Mutating an antibody Fv against a histone acetyltransferase Rv0428c-like SH3 domain-containing protein

Target sequence (residues named without a prefix): MTMPGHLPAGLAPGMRVVIRYLVSPGGSATDALGVLLSRDEHRCAVETRRGPVTIDLSAIVAAKQVPPPPERRRAPRPGTADGSSTGGV

Starting Fv (heavy chain H: and light chain L:, each numbered sequentially): VH: EVQLVESGGVVVQPGGSLRLSCAASGFSLSGYTMSWVRQAPGKGLEWVSLISPTGSYIYYADSVKGRFTISRDNSKNSLYLQMSSLRAEDTALYYCASETFDVIKGQLYRKEVWGKGTTVTVSS VL: DIQMTQSPSSLSASVGDRVTITCQASQVVNDELNWYQQKPGKAPKLLIYDASSLQTGVPSRFSGSGSGTDFTFTISSLQPEDIATYYCQQDYDDTRTFGPGTKVDIK

This is the structural model for those sequences.
Amino acid sequence: MTMPGHLPAGLAPGMRVVIRYLVSPGGSATDALGVLLSRDEHRCAVETRRGPVTIDLSAIVAAKQVPPPPERRRAPRPGTADGSSTGGV
Amino acid sequence: EVQLVESGGVVVQPGGSLRLSCAASGFSLSGYTMSWVRQAPGKGLEWVSLISPTGSYIYYADSVKGRFTISRDNSKNSLYLQMSSLRAEDTALYYCASETFDVIKGQLYRKEVWGKGTTVTVSS
Amino acid sequence: DIQMTQSPSSLSASVGDRVTITCQASQVVNDELNWYQQKPGKAPKLLIYDASSLQTGVPSRFSGSGSGTDFTFTISSLQPEDIATYYCQQDYDDTRTFGPGTKVDIK
């Protein structure tokens, strides 16, 4: 579905997406889950619960549209515990 | 060249209202979480409010809930703070700040910009 | 709101000394703890984010450690330009609470 280093053409700003990207060279990957804010030929930006992250397309491993989350009655928590399982920084 | 410039701080009476503005230049606010942080004379930093790029996440400190409203207009590259029911303890220098994360060549970077602040004095 | 405390409230040390500041959160904030430096008349400057990550352009003599509720900020060799007030800040929950600050002076 997703070619490495590319963002599928069908993903447009305003869609809810999950983008898996590399956080270190040859290293671990993590996910950006949220609303696609923008994209161009080199980069894209996602508004996650923890805040916005802008990602070089070359770092993308996989990306897809995802359904809306189940509705909750509390304010969203920041995406604070989404750190890489390998400890990339 | 990259800067945030706050404006609108004046002397105002208790119970009054005031709108602060923050204009960005040299970069686009649209990719940033924006915050207001204040500092009373001779005191520490106090976070006031934040707003995410789309406005989907808006939060306030307990001390200002119900009295202050944060907003942004990305087309004008600006952040606002509408303050009402002002009290003497709201007297402070109000900073505008921005934050985001970039992943460049597989490395995670945090980016922040702070303004120099605008002074609000609540005094009869 | 999560409450933050810092210790000590102020300190004086000599150039070259190791300086340690502690910060405690009223509830668990995992690693979501930042350290800011503020010099007189200037806006705050981020030094450390996520407990131990050094911000780009910040000298390596600054470091942070800890997790959960207890955090430590260290200046390995105090320099004259490090005279400032240092603040911890949690960004774990919906808010961004600062600690009360620690003023650092040179003897």

All structures and binding effects described here were computed, not measured.

Round 1. H:Y57G removed the CDR-H2 tyrosine side chain that lay against the target's Glu47 and Arg49. The prediction was a large regression from the starting design. The variant could not be placed reliably on the target, suggesting that the ring helped seat this loop.

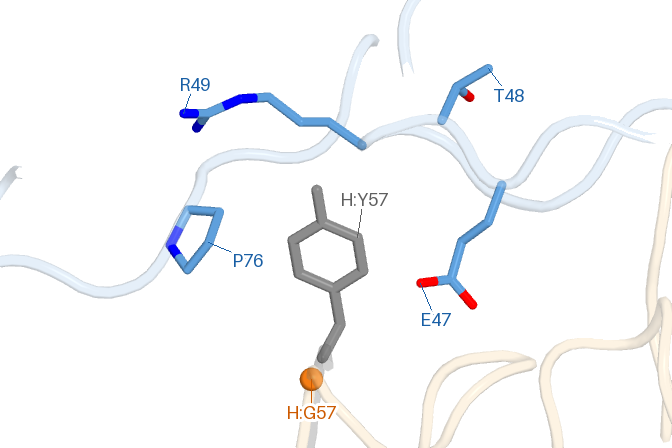
H:Y57G overlaid on the earlier pose near Glu47 and Arg49, with the old side chain gray, the new residue orange and target residues blue. Throughout, dashed lines are the polar contacts of just the one model drawn; the discussion ignores those that don't recur across predictions.

Round 2. H:P53G replaced a CDR-H2 proline nestled against Leu37, Glu47 and Pro52. The computed verdict was a heavy loss. No dependable binding arrangement emerged. Proline offers both a nonpolar surface and a stiff backbone, and glycine probably gave up both advantages.

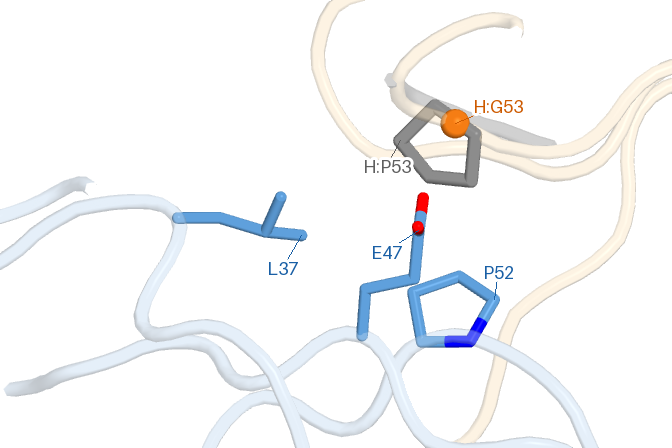
H:P53G overlaid on the earlier pose, with Leu37, Glu47 and Pro52.

Round 3. H:Y57T put a short, branched side chain in place of the ring resting on Glu47 and Arg49. By the model's reckoning, this variant was a weaker binder than the starting design. Its placement was uncertain. Threonine kept a hydroxyl but presumably lacked tyrosine's reach and flat face.

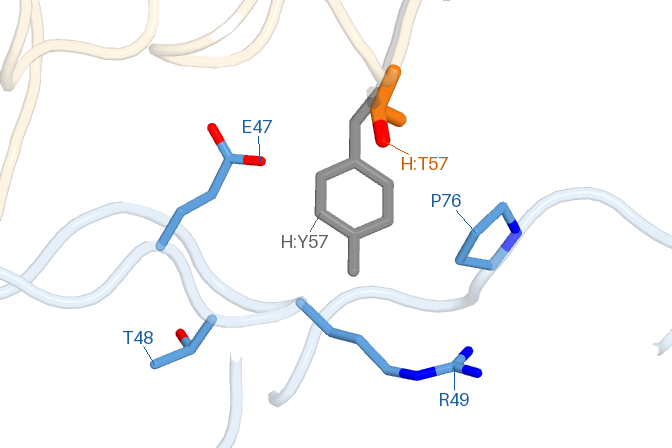
H:Y57T overlaid on the earlier pose, beside Glu47, Thr48 and Arg49.

Round 4. L:D50Q neutralized a CDR-L2 aspartate that formed a salt bridge with Arg50. This was a predicted improvement and became the current lead. L:Gln50 made no persistent target contact, but the Fv shifted: L:Asp94 paired with Arg49, the L:Tyr92 backbone hydrogen-bonded to Arg50, and H:Ser52 settled against Glu47. Giving up one salt bridge apparently allowed a better overall fit.

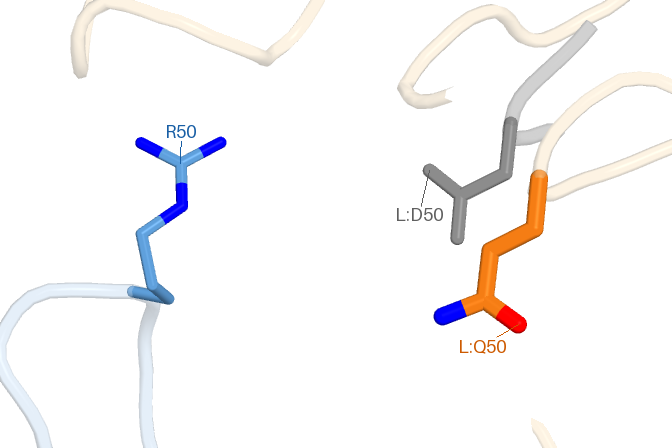
L:D50Q, shown with the target's Arg50.

Round 5. H:S56H enlarged a CDR-H2 serine that only grazed Glu47. The computed verdict was neutral, so the current lead stayed. Histidine brushed Glu47 and Gly88, while the L:Tyr92 backbone bond to Arg50 disappeared. This position seemed too peripheral for a ring to add much.

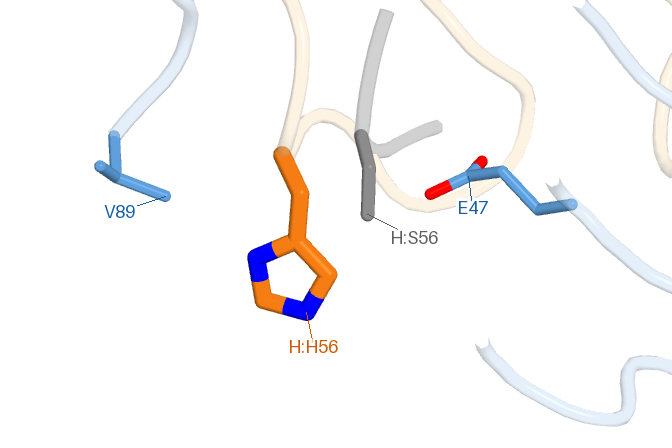
H:S56H, shown with Glu47 and Val89.

Round 6. H:Y32F removed the hydroxyl from a CDR-H1 tyrosine in faint contact with Pro52. The model rated the variant about as good a binder as the current lead, and it was not kept. Phenylalanine made the same glancing contact, so the hydroxyl probably contributed little.

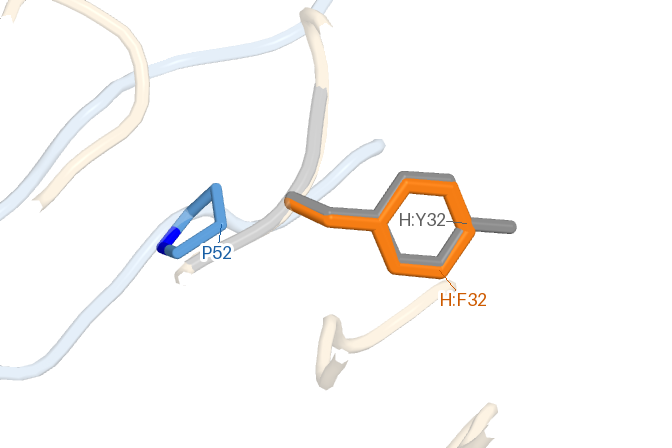
H:Y32F near Pro52, with the earlier binder overlaid on the new pose.

Round 7. H:G106R added a long side chain to a CDR-H3 glycine whose backbone hydrogen-bonded to that of Ser24. The prediction was a large improvement, making this the current lead. Arginine preserved the backbone bond and also lay against Leu22. No salt bridge appeared, so the benefit plausibly came from its hydrocarbon stem covering the leucine.

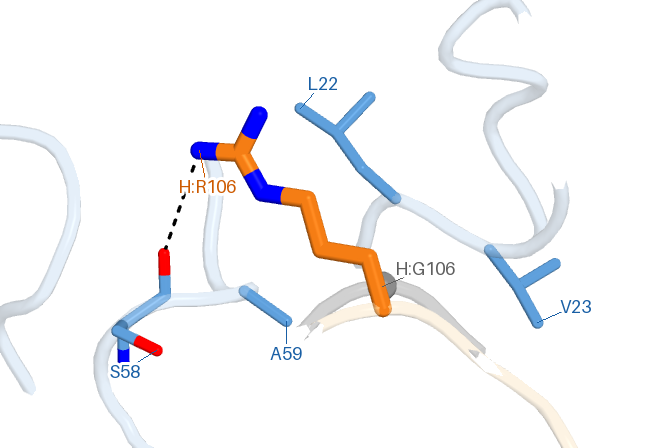
H:G106R, shown with Leu22, Val23, Ser58 and Ala59.

Round 8. H:T100A trimmed a CDR-H3 threonine that hydrogen-bonded to the backbone of Pro52. The computed verdict was a severe loss. Alanine, with no hydroxyl to offer, was left just skimming Pro52. The missing bond had likely helped anchor CDR-H3 along the target's strand.

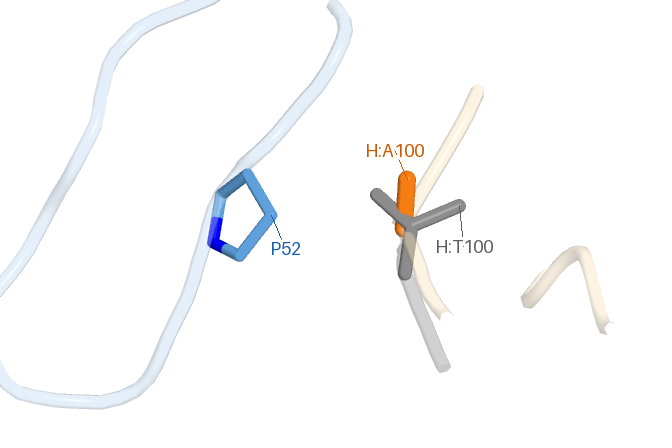
H:T100A, shown with the target's Pro52.

Round 9. H:Y57W tried a larger aromatic where tyrosine met Glu47 and Arg49. In the model, this variant bound more weakly than the current lead. Tryptophan retained both contacts, H:Tyr59 gained a hydrogen bond to Arg49, and L:Tyr92 leaned on Arg50. These contacts did not explain the decline.

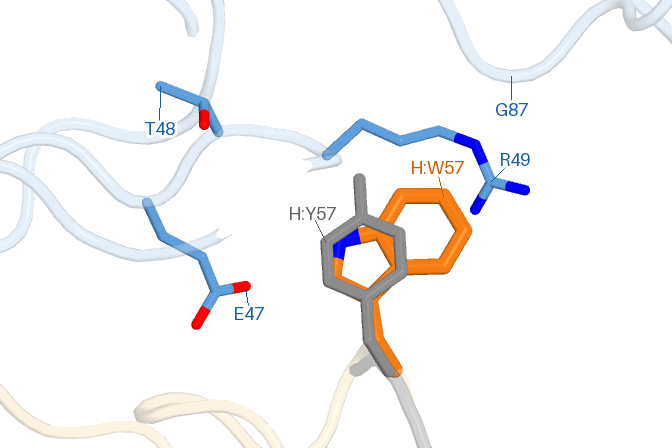
H:Y57W, shown with Glu47, Thr48, Arg49 and Gly87.

Round 10. H:R106W swapped out the arginine that covered Leu22 and bonded to Ser24 through its backbone. The predicted result was a steep regression from the current lead. Tryptophan touched Leu22, Ser24, Pro25 and Ala59, but the Fv moved. The Ser24 bond was lost, as were the backbone bonds from H:Val103 and H:Lys105 to Asp56. The rigid, bulky ring probably pried the loop from its backbone partners.

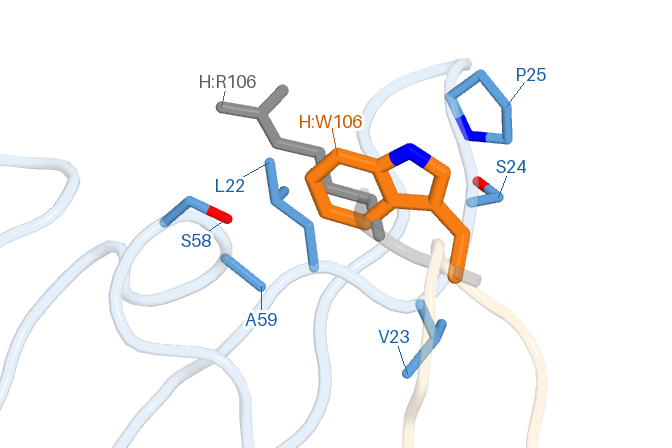
H:R106W, shown with Leu22, Ser24, Pro25 and Ala59.

Round 11. H:Y57L substituted an aliphatic side chain for the ring against Glu47 and Arg49. The computed verdict was a large loss. The binder shifted, and leucine lost Arg49 and scarcely reached Glu47. With glycine, threonine and tryptophan also faring worse, the site appeared to prefer tyrosine's particular size and shape over hydrophobicity alone.

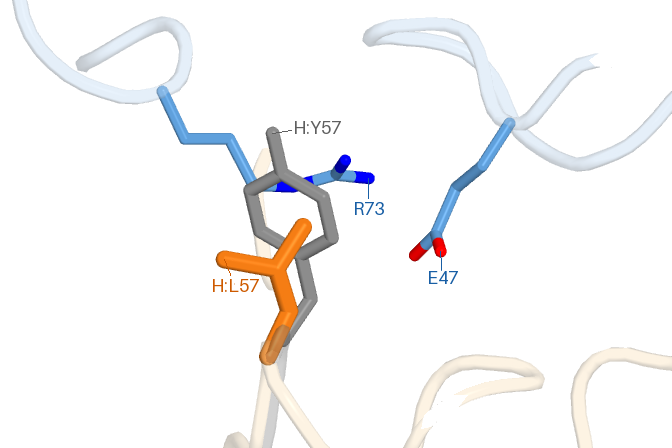
H:Y57L near Glu47 and Arg73, with the earlier binder overlaid on the new pose.

Round 12. L:D91V replaced a CDR-L3 aspartate whose backbone hydrogen-bonded to Arg50. By the model's reckoning, the variant was a far weaker binder than the current lead. Its position on the target was unresolved. Valine has the same backbone groups, so the cause may have been indirect, such as a distorted loop or less negative charge near the target's arginines.

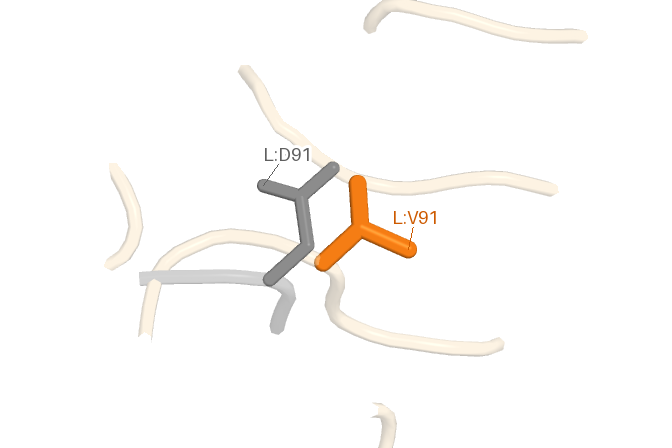
L:D91V, with no target residue near enough to be drawn.

Round 13. H:E99Y exchanged a CDR-H3 glutamate, in only slight contact with Pro52, for an aromatic residue. This was a predicted improvement and became the current lead. Tyrosine hydrogen-bonded to the Arg50 backbone and rested on Gly51, while H:Tyr57 added a contact with Thr48. Glycine leaves the target's backbone exposed, which likely suited a flat ring with a polar tip.

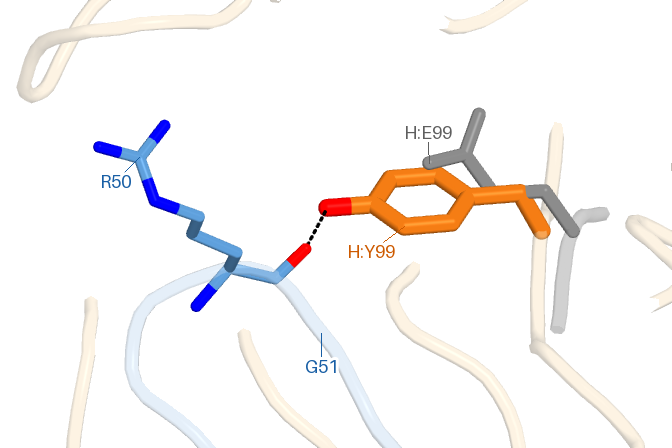
H:E99Y, shown with Arg50 and Gly51.

Round 14. L:E32W replaced a CDR-L1 glutamate that both lay against Arg50 and formed a salt bridge with it. The computed verdict was neutral, and glutamate stayed. Tryptophan kept the close contact without the charge pairing. An aromatic face can interact favorably with arginine, which perhaps made up the difference.

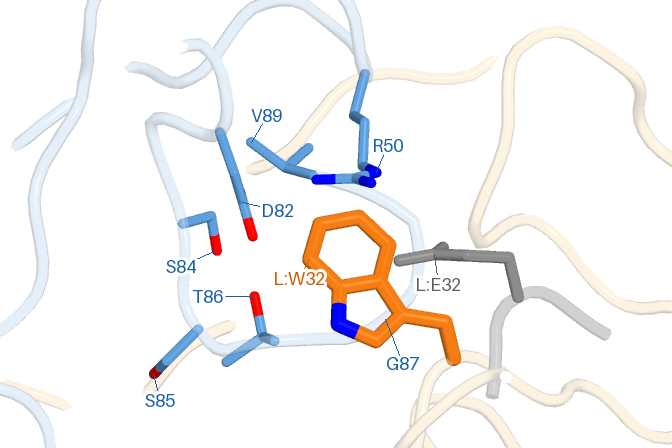
L:E32W, shown with Arg50 and nearby target residues including Asp82 and Val89.

Round 15. H:I104T introduced a hydroxyl at a CDR-H3 isoleucine that lightly touched Arg43 and Asp56. Modelled binding was about equal to that of the current lead, which was retained. Threonine formed a hydrogen bond to Arg43, but such a bond may gain little if it merely replaces bonds to water.

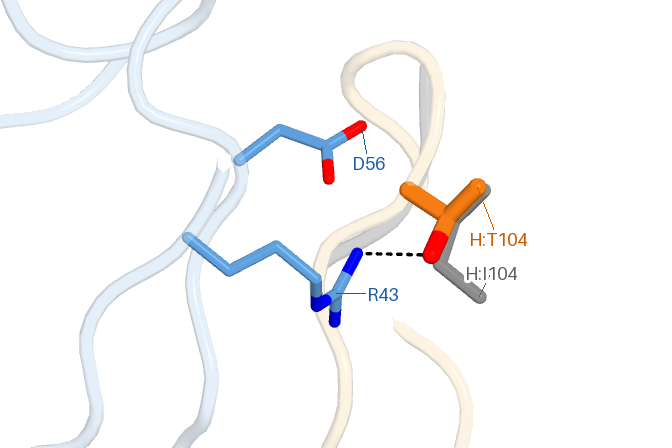
H:I104T, shown with Arg43 and Asp56.

Round 16. L:D93K reversed the charge of a CDR-L3 aspartate at the fringe of Arg49. The prediction was essentially no change from the current lead, so the mutation was not adopted. The Fv repositioned, leaving lysine in marginal contact with Arg50. Neither side chain engaged the target closely, which probably explained the tolerance.

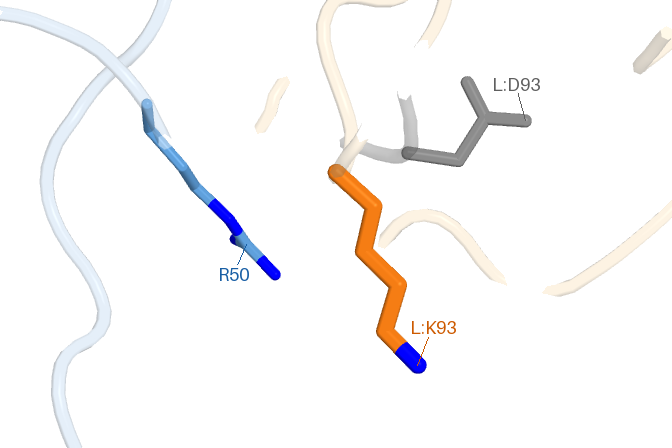
L:D93K near Arg50, with the earlier binder overlaid on the new pose.

The best design was the lead from round 13, carrying L:D50Q + H:G106R + H:E99Y. It was predicted to bind far better than the starting Fv, with a confidently modelled interface.

Final sequence: VH: EVQLVESGGVVVQPGGSLRLSCAASGFSLSGYTMSWVRQAPGKGLEWVSLISPTGSYIYYADSVKGRFTISRDNSKNSLYLQMSSLRAEDTALYYCASYTFDVIKRQLYRKEVWGKGTTVTVSS VL: DIQMTQSPSSLSASVGDRVTITCQASQVVNDELNWYQQKPGKAPKLLIYQASSLQTGVPSRFSGSGSGTDFTFTISSLQPEDIATYYCQQDYDDTRTFGPGTKVDIK

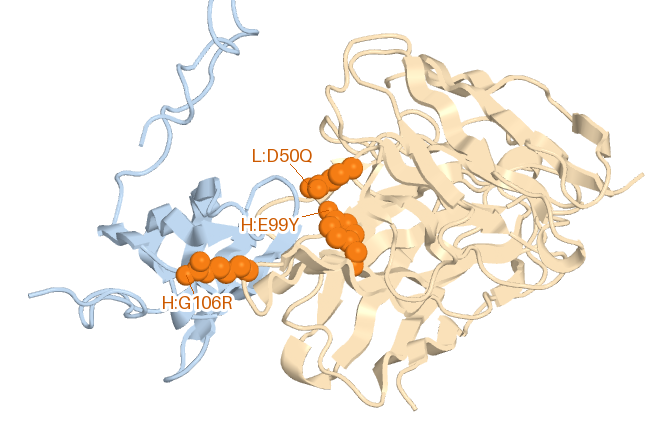
The final complex, with the target pale blue, the binder pale orange and the side chains that differ from the start as orange spheres.

For this target, the predictions favored a CDR-H3 held by backbone hydrogen bonds: H:Phe101 to Pro52 and Thr54, H:Val103 to Arg43, Thr54 and Asp56, H:Lys105 to Asp56, and H:Arg106 to Ser24. Around that scaffold, they favored a hydroxyl-bearing ring at H:99, threonine at H:100 and a long, flexible side chain at H:106. Nonpolar H:Phe101 covered Val53, H:Val103 covered Tyr21 and Ile55, and acidic H:Asp102 paired with Arg43, although these three were never varied.

In CDR-H2, the predictions favored proline at H:53 and tyrosine at H:57, alongside the untested H:Ser52 and H:Thr54, which hydrogen-bonded to Glu47. The light chain held Arg49 and Arg50 through the L:Tyr92 backbone, with either glutamate or tryptophan serving against Arg50 at L:32. Neutral glutamine was preferred to aspartate at L:50, while H:32, H:56, H:104 and L:93 tolerated the substitutions tried without benefit. The computed results argued against shrinking H:Pro53 or H:Thr100, replacing H:Tyr57, putting valine at L:91, or adding bulk at H:106 at the expense of the loop's backbone bonds.